# Tuning a minibinder against a seabream immunoglobulin domain

The target is an immunoglobulin V-set domain-containing protein from the gilthead seabream, Sparus aurata. The site is a face of strands rich in aromatic side chains, bordered by loops and a short helical stretch.

Target sequence: LTALIHELFLPLGVGCEELSPDKNEESSLEDSTVTLSYTYSKQADSNDHFFWYQQYPGKPPEFLLYISGLNVTRPAESLKSDTKFSTKLSEEKRGVILQISSAAVTDSVVYYCAVSDFNSHDTENQIR

Starting binder, a helical protein of 86 residues: SDYIKEILSALRLGAKIASSPELRRAFRRAYREVRANPDRDNSIIIAALAALLSFVREHEEEFDDERLHVVVDILEDALERLERSQ

The predicted pose of the binder on its target:
């Protein structure tokens, strides 16, 4: 019964050509773990850098978490001791996943993932 | 092996997102030094990373992109691991 009293909705921001949300919005019960995901147009590799953001209405986006195509993760400075958010790649590295623990009403804001794809050709040519 | 890929990946990111020409040059120099080390001589890699991180730390208050802290954290972790394997 109590599990049904607060259904939370977490919108996902629009993506780009290479990275798109799996759903426009995810739903969750309060106190549960929420899983948000984006699908990447290719298999992520060492040239791919993903950044998760949270955006409250009327505020600029805030950086939450980084993950690379090599599965290296780092939180924003303000979240270094925080276990609320975690990120991982999908099994085939074709998706990027954000997990939000203990979902609360204050978590019902927009989330999106951005990719800094410095294409291996472009990056290698520029670093000569 | 994966270690070197992580270092090169982070150096590329730093070289692309750093707004200062001096910082971009520093990341690029370290990238070239690490990439050109085919025998995986840890002492050369350690020296390149230590020099880069010393320079970057002197300019940390000038960071205009919070993501640069991610790059620094990755490289510091890599340096610590390399130093322990000596």

All structures and binding outcomes here came from computation, and none was measured.

At the start, the binder's helix 1 lay against the target's Ser46, His49, Phe51, Val72 and Phe118. Helix 2 reached the target's Ile127 and Arg128, and helix 4 crossed its Phe63, Tyr66 and Arg74. Each candidate was built on the current lead, the best design up to that point, and compared with it.

## D73E

Against the starting design, D73E likely lost on binding. The binder's Asp73, on helix 4, formed a salt bridge with the target's Lys80 but sat near the like-charged Glu77. The longer glutamate kept both relationships and also paired with the target's Arg74, while the binder's His69 came off Glu77. The added salt bridge evidently did not guarantee a gain.

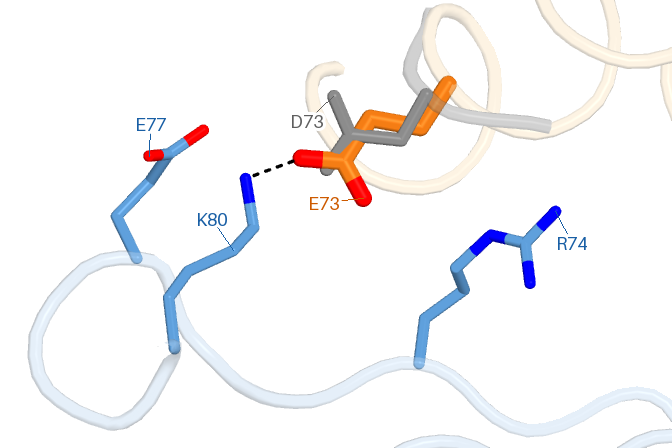
D73E beside the target's Arg74, Glu77 and Lys80, with the old side chain in gray, the new one in orange and target residues in blue. Only one of the repeated predictions is pictured each time, with dashes for its possible hydrogen bonds; only those that persist from model to model count as bonds in the text.

## L13D+I17E

The L13D+I17E variant was probably a far weaker binder than the current lead, and it could not be placed reliably on the target. On helix 1, Leu13 had nestled against the target's His49, Phe51 and Phe118, while Ile17 made no consistent contact. Burying a carboxylate among aromatic rings is costly, which makes L13D the natural suspect, though it was not tested alone.

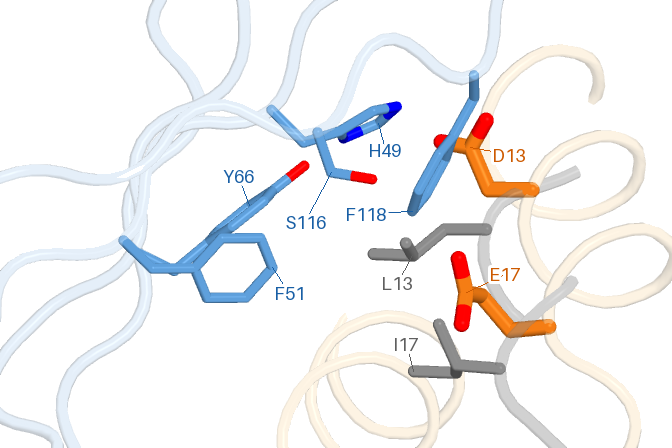
L13D+I17E with the target's His49, Phe51 and Phe118.

## S9N

The predicted effect of S9N on binding was detrimental. Ser9, on helix 1, had rested against the target's Ser46 and hydrogen-bonded to its backbone. Asparagine kept the bond but not the packing. The binder's Leu13 also lost touch with the target's Phe118, although its Arg28 found the backbone of Gln126. The larger side chain may have seated the helix less snugly.

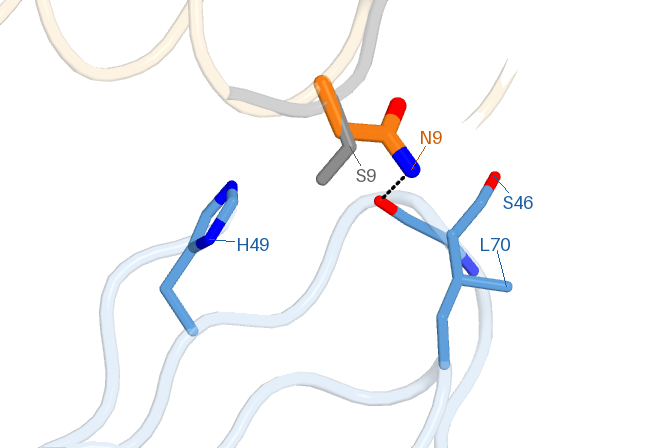
S9N with the target's Ser46, His49 and Leu70.

## R67E+I74E

R67E+I74E was thought to leave the binder less able to bind the target. On helix 4, Arg67 had leaned on the target's Phe51, and glutamate there added contacts with Phe63 and Tyr53, including a hydrogen bond to the latter. Ile74 had covered the target's Tyr66, Val72 and Arg74, but its replacement kept only Arg74, now as a salt bridge. The binder's Glu6 also slid from Val72 to Leu70. Lost hydrophobic cover may have outweighed the polar gains.

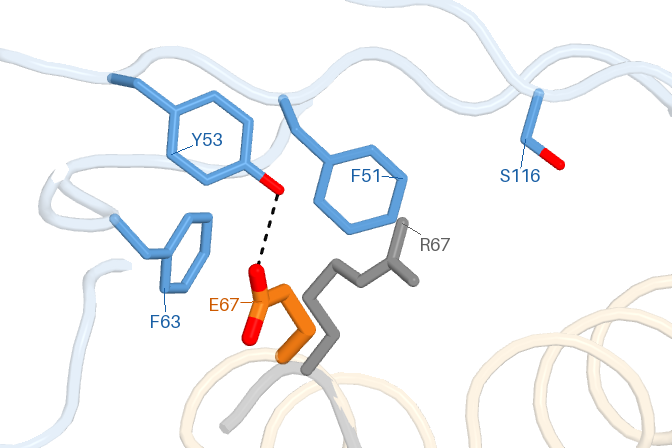
R67E with the target's Phe51, Tyr53 and Phe63.

## L13G+A15P

Under L13G+A15P, predicted binding was much worse, and no dependable bound structure emerged. Glycine removed the side chain that had met the target's His49, Phe51 and Phe118. Ala15 had only grazed the target's Ile127, but proline there would be expected to disrupt helix 1. Lost packing, a damaged helix or both could be responsible.

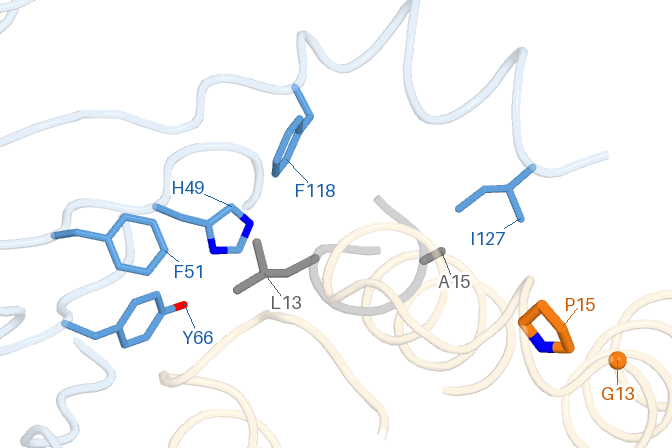
L13G+A15P laid onto the earlier design's pose, with the target's His49, Phe51, Phe118 and Ile127.

## R67K

The R67K variant was modelled to bind about as well as the current lead. Lysine lay against the target's Phe51 just as arginine had, suggesting that a long carbon chain did the job without the guanidinium tip. The binder's Asp73 traded its closeness to the target's Glu77 for a salt bridge with Arg74, to no evident benefit.

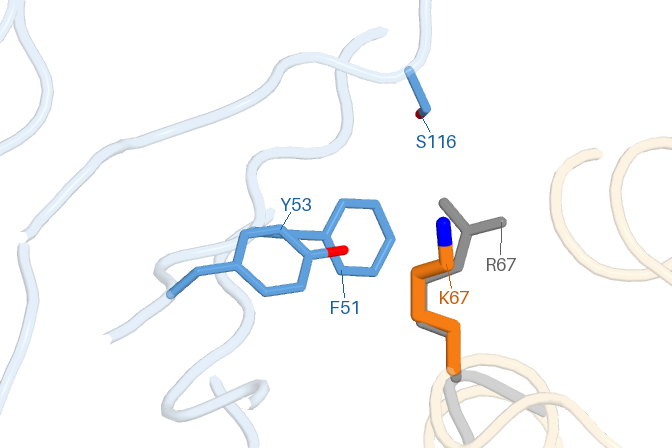
R67K with the target's Phe51, Tyr53 and Ser116.

## V70F

Against the current lead, V70F likely lost on binding by a wide margin, leaving the binder without a credible position on the target. Val70, on helix 4, had fitted against the target's Phe63, Tyr66 and Arg74. Phenylalanine is also hydrophobic but much larger, so this lone substitution suggests a space too tight for its ring.

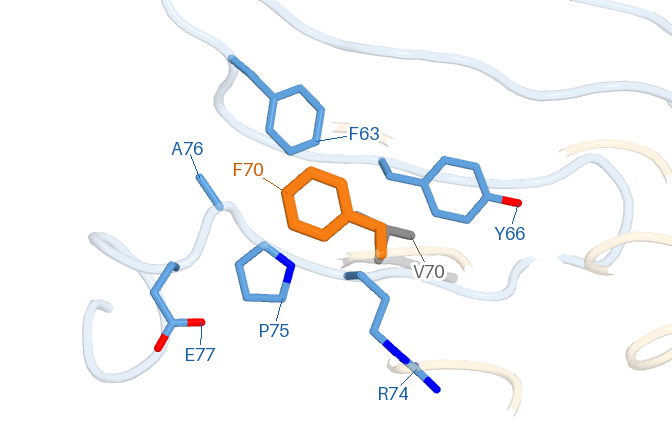
V70F with the target's Phe63, Tyr66 and Arg74.

## A15G+R67Y

The A15G+R67Y variant was probably as good a binder as the current lead. Glycine gave up Ala15's faint contact with the target's Ile127. Tyrosine at 67 kept the target's Phe51, spread onto Tyr53, Phe63 and Ile127, and hydrogen-bonded to Tyr53, while the binder's His69 left Glu77. Either the broader contact added little or a cost, such as glycine loosening helix 1, offset it.

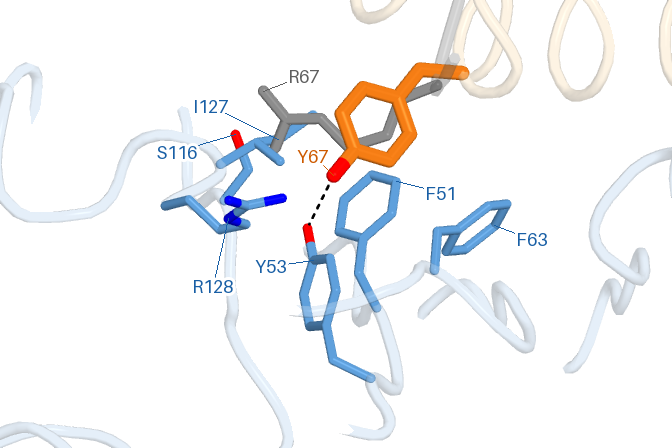
R67Y with the target's Phe51, Tyr53, Phe63 and Ile127.

## S9W+I74W

The computed effect of S9W+I74W on binding was severely detrimental, and the complex could not be modelled with confidence. Ser9 had sat close to the target's Ser46, and Ile74 against its Tyr66, Val72 and Arg74. Tryptophan may simply have been too bulky at one or both positions.

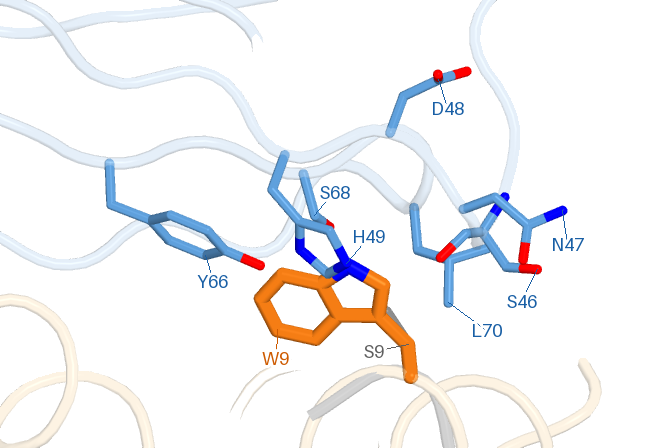
S9W, with the variant laid onto the earlier design's pose, near the target's Ser46, His49 and Leu70.

## R35K+D73E

R35K+D73E was expected to leave the binder less able to bind the target. On helix 2, Arg35 had no regular partner, whereas lysine formed a salt bridge with the target's Glu124. Glu73 remained near both Lys80 and the like-charged Glu77 of the target. The binder's Lys16 gained a hydrogen bond to the backbone of Asp117, and His69 again left Glu77. D73E had already lost alone and may account for this result too.

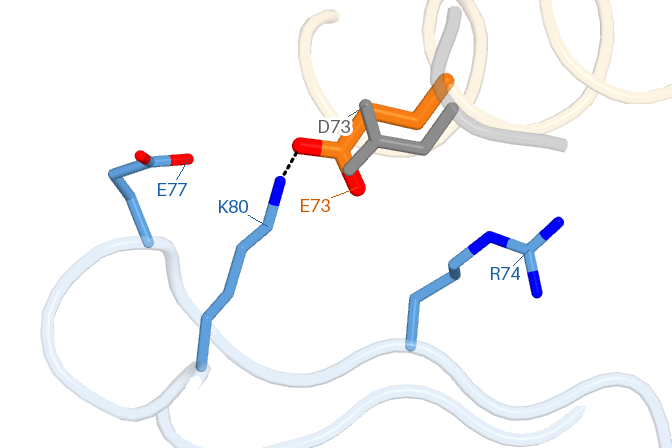
D73E with the target's Arg74, Glu77 and Lys80.

## R28E+D73E

Under R28E+D73E, modelled binding was worse. Position 28, on helix 2, touched the target's Ile127 whether it held arginine or glutamate. Glu73 again sat by the target's Lys80 and Glu77, with the same changes at the binder's Lys16 and His69. The repeated losses pointed toward D73E, leaving the charge reversal's own effect unclear.

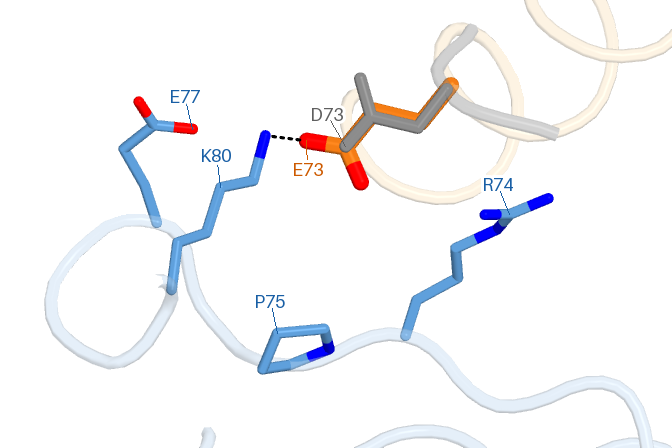
D73E with the target's Arg74, Pro75, Glu77 and Lys80.

## R32Q+H69N

The R32Q+H69N variant was predicted to bind the target better, and it became the current lead. Arg32, on helix 2, had packed against the target's Arg128 and hydrogen-bonded to its backbone, while His69, on helix 4, had touched Glu77. Neither replacement kept a lasting contact. The binder's Asp73 moved away from the target's Glu77 and paired with Arg74, but that had also happened in the R67K tie. Separating the two arginines may have eased repulsion, though the contacts do not clearly explain the gain.

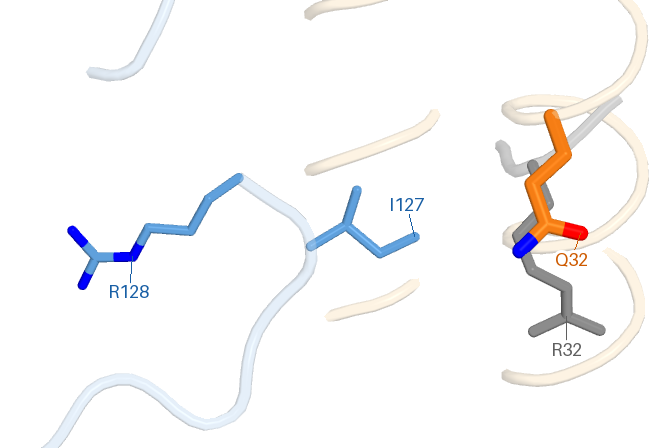
R32Q with the target's Ile127 and Arg128.

## I17Y+D73L

Against the new lead, I17Y+D73L likely lost heavily on binding, with no trustworthy docked arrangement. Asp73 had been forming salt bridges with the target's Arg74 and Lys80, which leucine cannot do. Ile17 had no stable target contact, but a tyrosine there could have crowded the binder's own fold. Either substitution might be at fault.

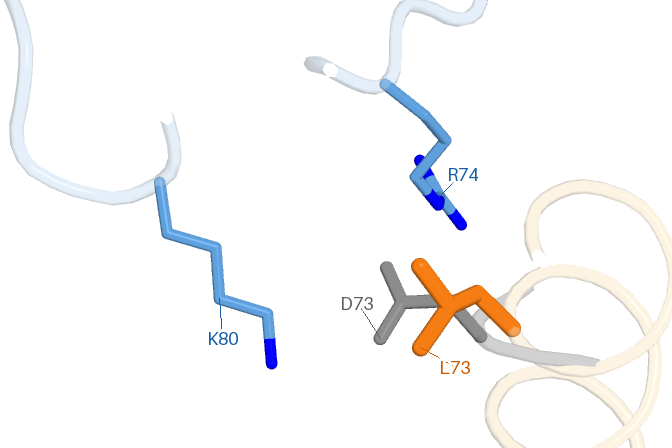
D73L with the target's Arg74 and Lys80.

## R12Q+K16Y

The R12Q+K16Y variant was probably an equal binder to the current lead. On helix 1, glutamine kept Arg12's hydrogen bond to the target's Asn47, added another to Thr123 and packed against Phe118 instead of Ile127. Tyrosine kept Lys16's contact with Phe118 but lost those with Ser116 and Asp117. The binder's Tyr31 and Gln32 picked up the target's Thr123 and Ile127, respectively. These exchanges apparently balanced out.

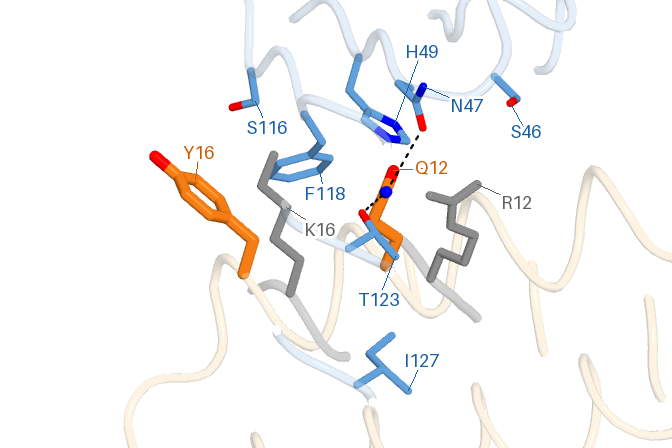
R12Q+K16Y with the target's Asn47, Ser116, Phe118, Thr123 and Ile127.

## E6Y

The predicted effect of E6Y on binding was favorable, and it was carried forward. Glu6, on helix 1, had packed only against the target's Val72. Tyrosine kept that contact, extended across Ser46, His49, Ser68 and Leu70, and hydrogen-bonded to Tyr66. A ring with a polar tip seems well suited to this partly hydrophobic, partly polar patch.

The binder also shifted, and its Ser9 gained a hydrogen bond to the target's His49. Its Arg12 and Lys16 lost their bonds to Asn47 and Ser116, and its Ile74 left Val72, yet the trade appeared worthwhile.

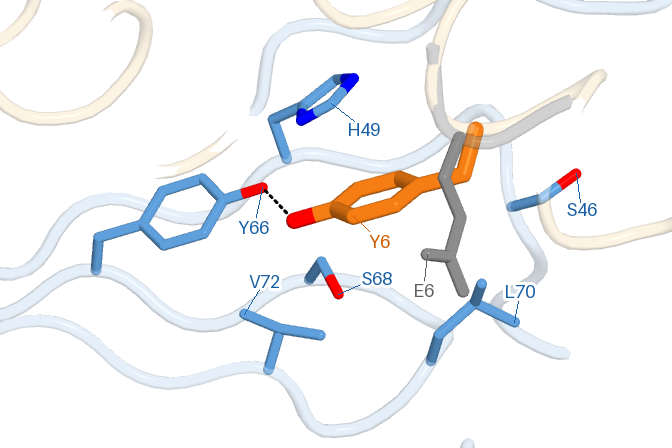
E6Y, with the old binder laid onto the new pose, among the target's Ser46, His49, Tyr66, Ser68, Leu70 and Val72.

## D2E

D2E was thought to leave the binder just as able to bind the target. Asp2, at the start of helix 1, had only brushed the target's Ser46 and Leu70. Glutamate reached far enough to pack against both and hydrogen-bond to Ser46. Such contacts at a helix end may be worth little when water competes for them.

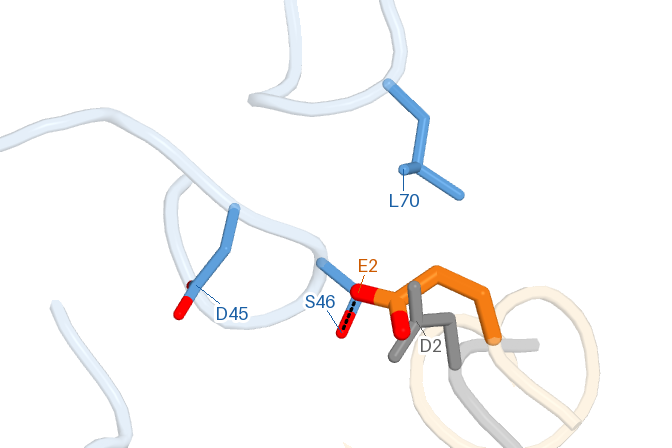
D2E with the target's Asp45, Ser46 and Leu70.

## A10L+E66P

Under A10L+E66P, computed binding was better, and both substitutions were kept. On helix 1, Ala10 had scarcely reached the target's His49, whereas leucine packed against it. On helix 4, Glu66 had touched the target's Ala76 and hydrogen-bonded to the backbone of Glu77, and proline instead settled against Phe63. The binder's Ile74 also regained the target's Val72 and Arg74. Fuller nonpolar packing is a plausible cause, although neither substitution can be credited separately.

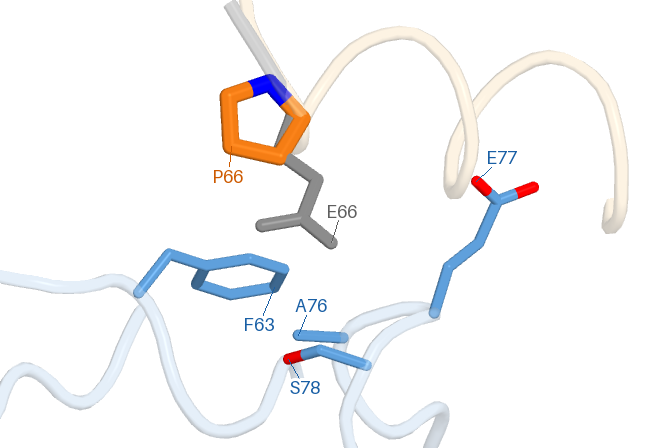
E66P with the target's Phe63, Ala76 and Glu77.

## The resulting design

The best design overall combined E6Y, A10L, R32Q, E66P and H69N. It was predicted to bind far better than the starting design, with a confidently modelled interface.

Final sequence: SDYIKYILSLLRLGAKIASSPELRRAFRRAYQEVRANPDRDNSIIIAALAALLSFVREHEEEFDDPRLNVVVDILEDALERLERSQ

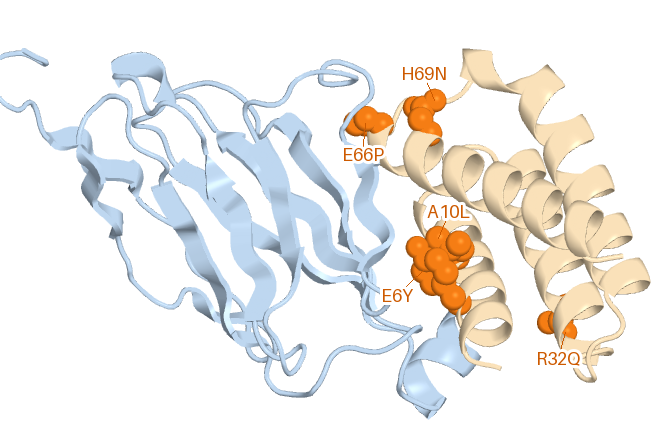
The final complex, with the target in pale blue, the binder in pale orange and side chains that differ from the start as orange spheres.

## What this target wants from a binder

The predictions favor hydrophobic side chains of the right size, delivered by helices 1 and 4. On helix 1, that means tyrosine at 6 spanning the target's His49, Leu70 and Val72 and bonding to Tyr66, a small serine at 9, and leucine at 13 against His49, Phe51 and Phe118. On helix 4, it means a compact valine at 70 and isoleucine at 74 over the target's Tyr66 and Arg74. Leucine at 10 and proline at 66 were favored as a pair, as were glutamine at 32 and asparagine at 69.

Charge seems best placed around that core. In the final model, the binder's Asp73 and Asp77 paired with the target's Arg74, and its Arg35 with Glu124. Binder positions 2, 12, 16 and 67 accepted other side chains without a predicted gain.

The predictions argue against phenylalanine at 70, asparagine at 9 and glutamate at 73. With less certainty, because these came in pairs, they also discourage acid or glycine at 13, proline at 15, tryptophan at 9 or 74, acid at 74 and leucine at 73. Extra salt bridges and hydrogen bonds often brought no predicted benefit, so well-fitted packing on the aromatic face looks like the first priority.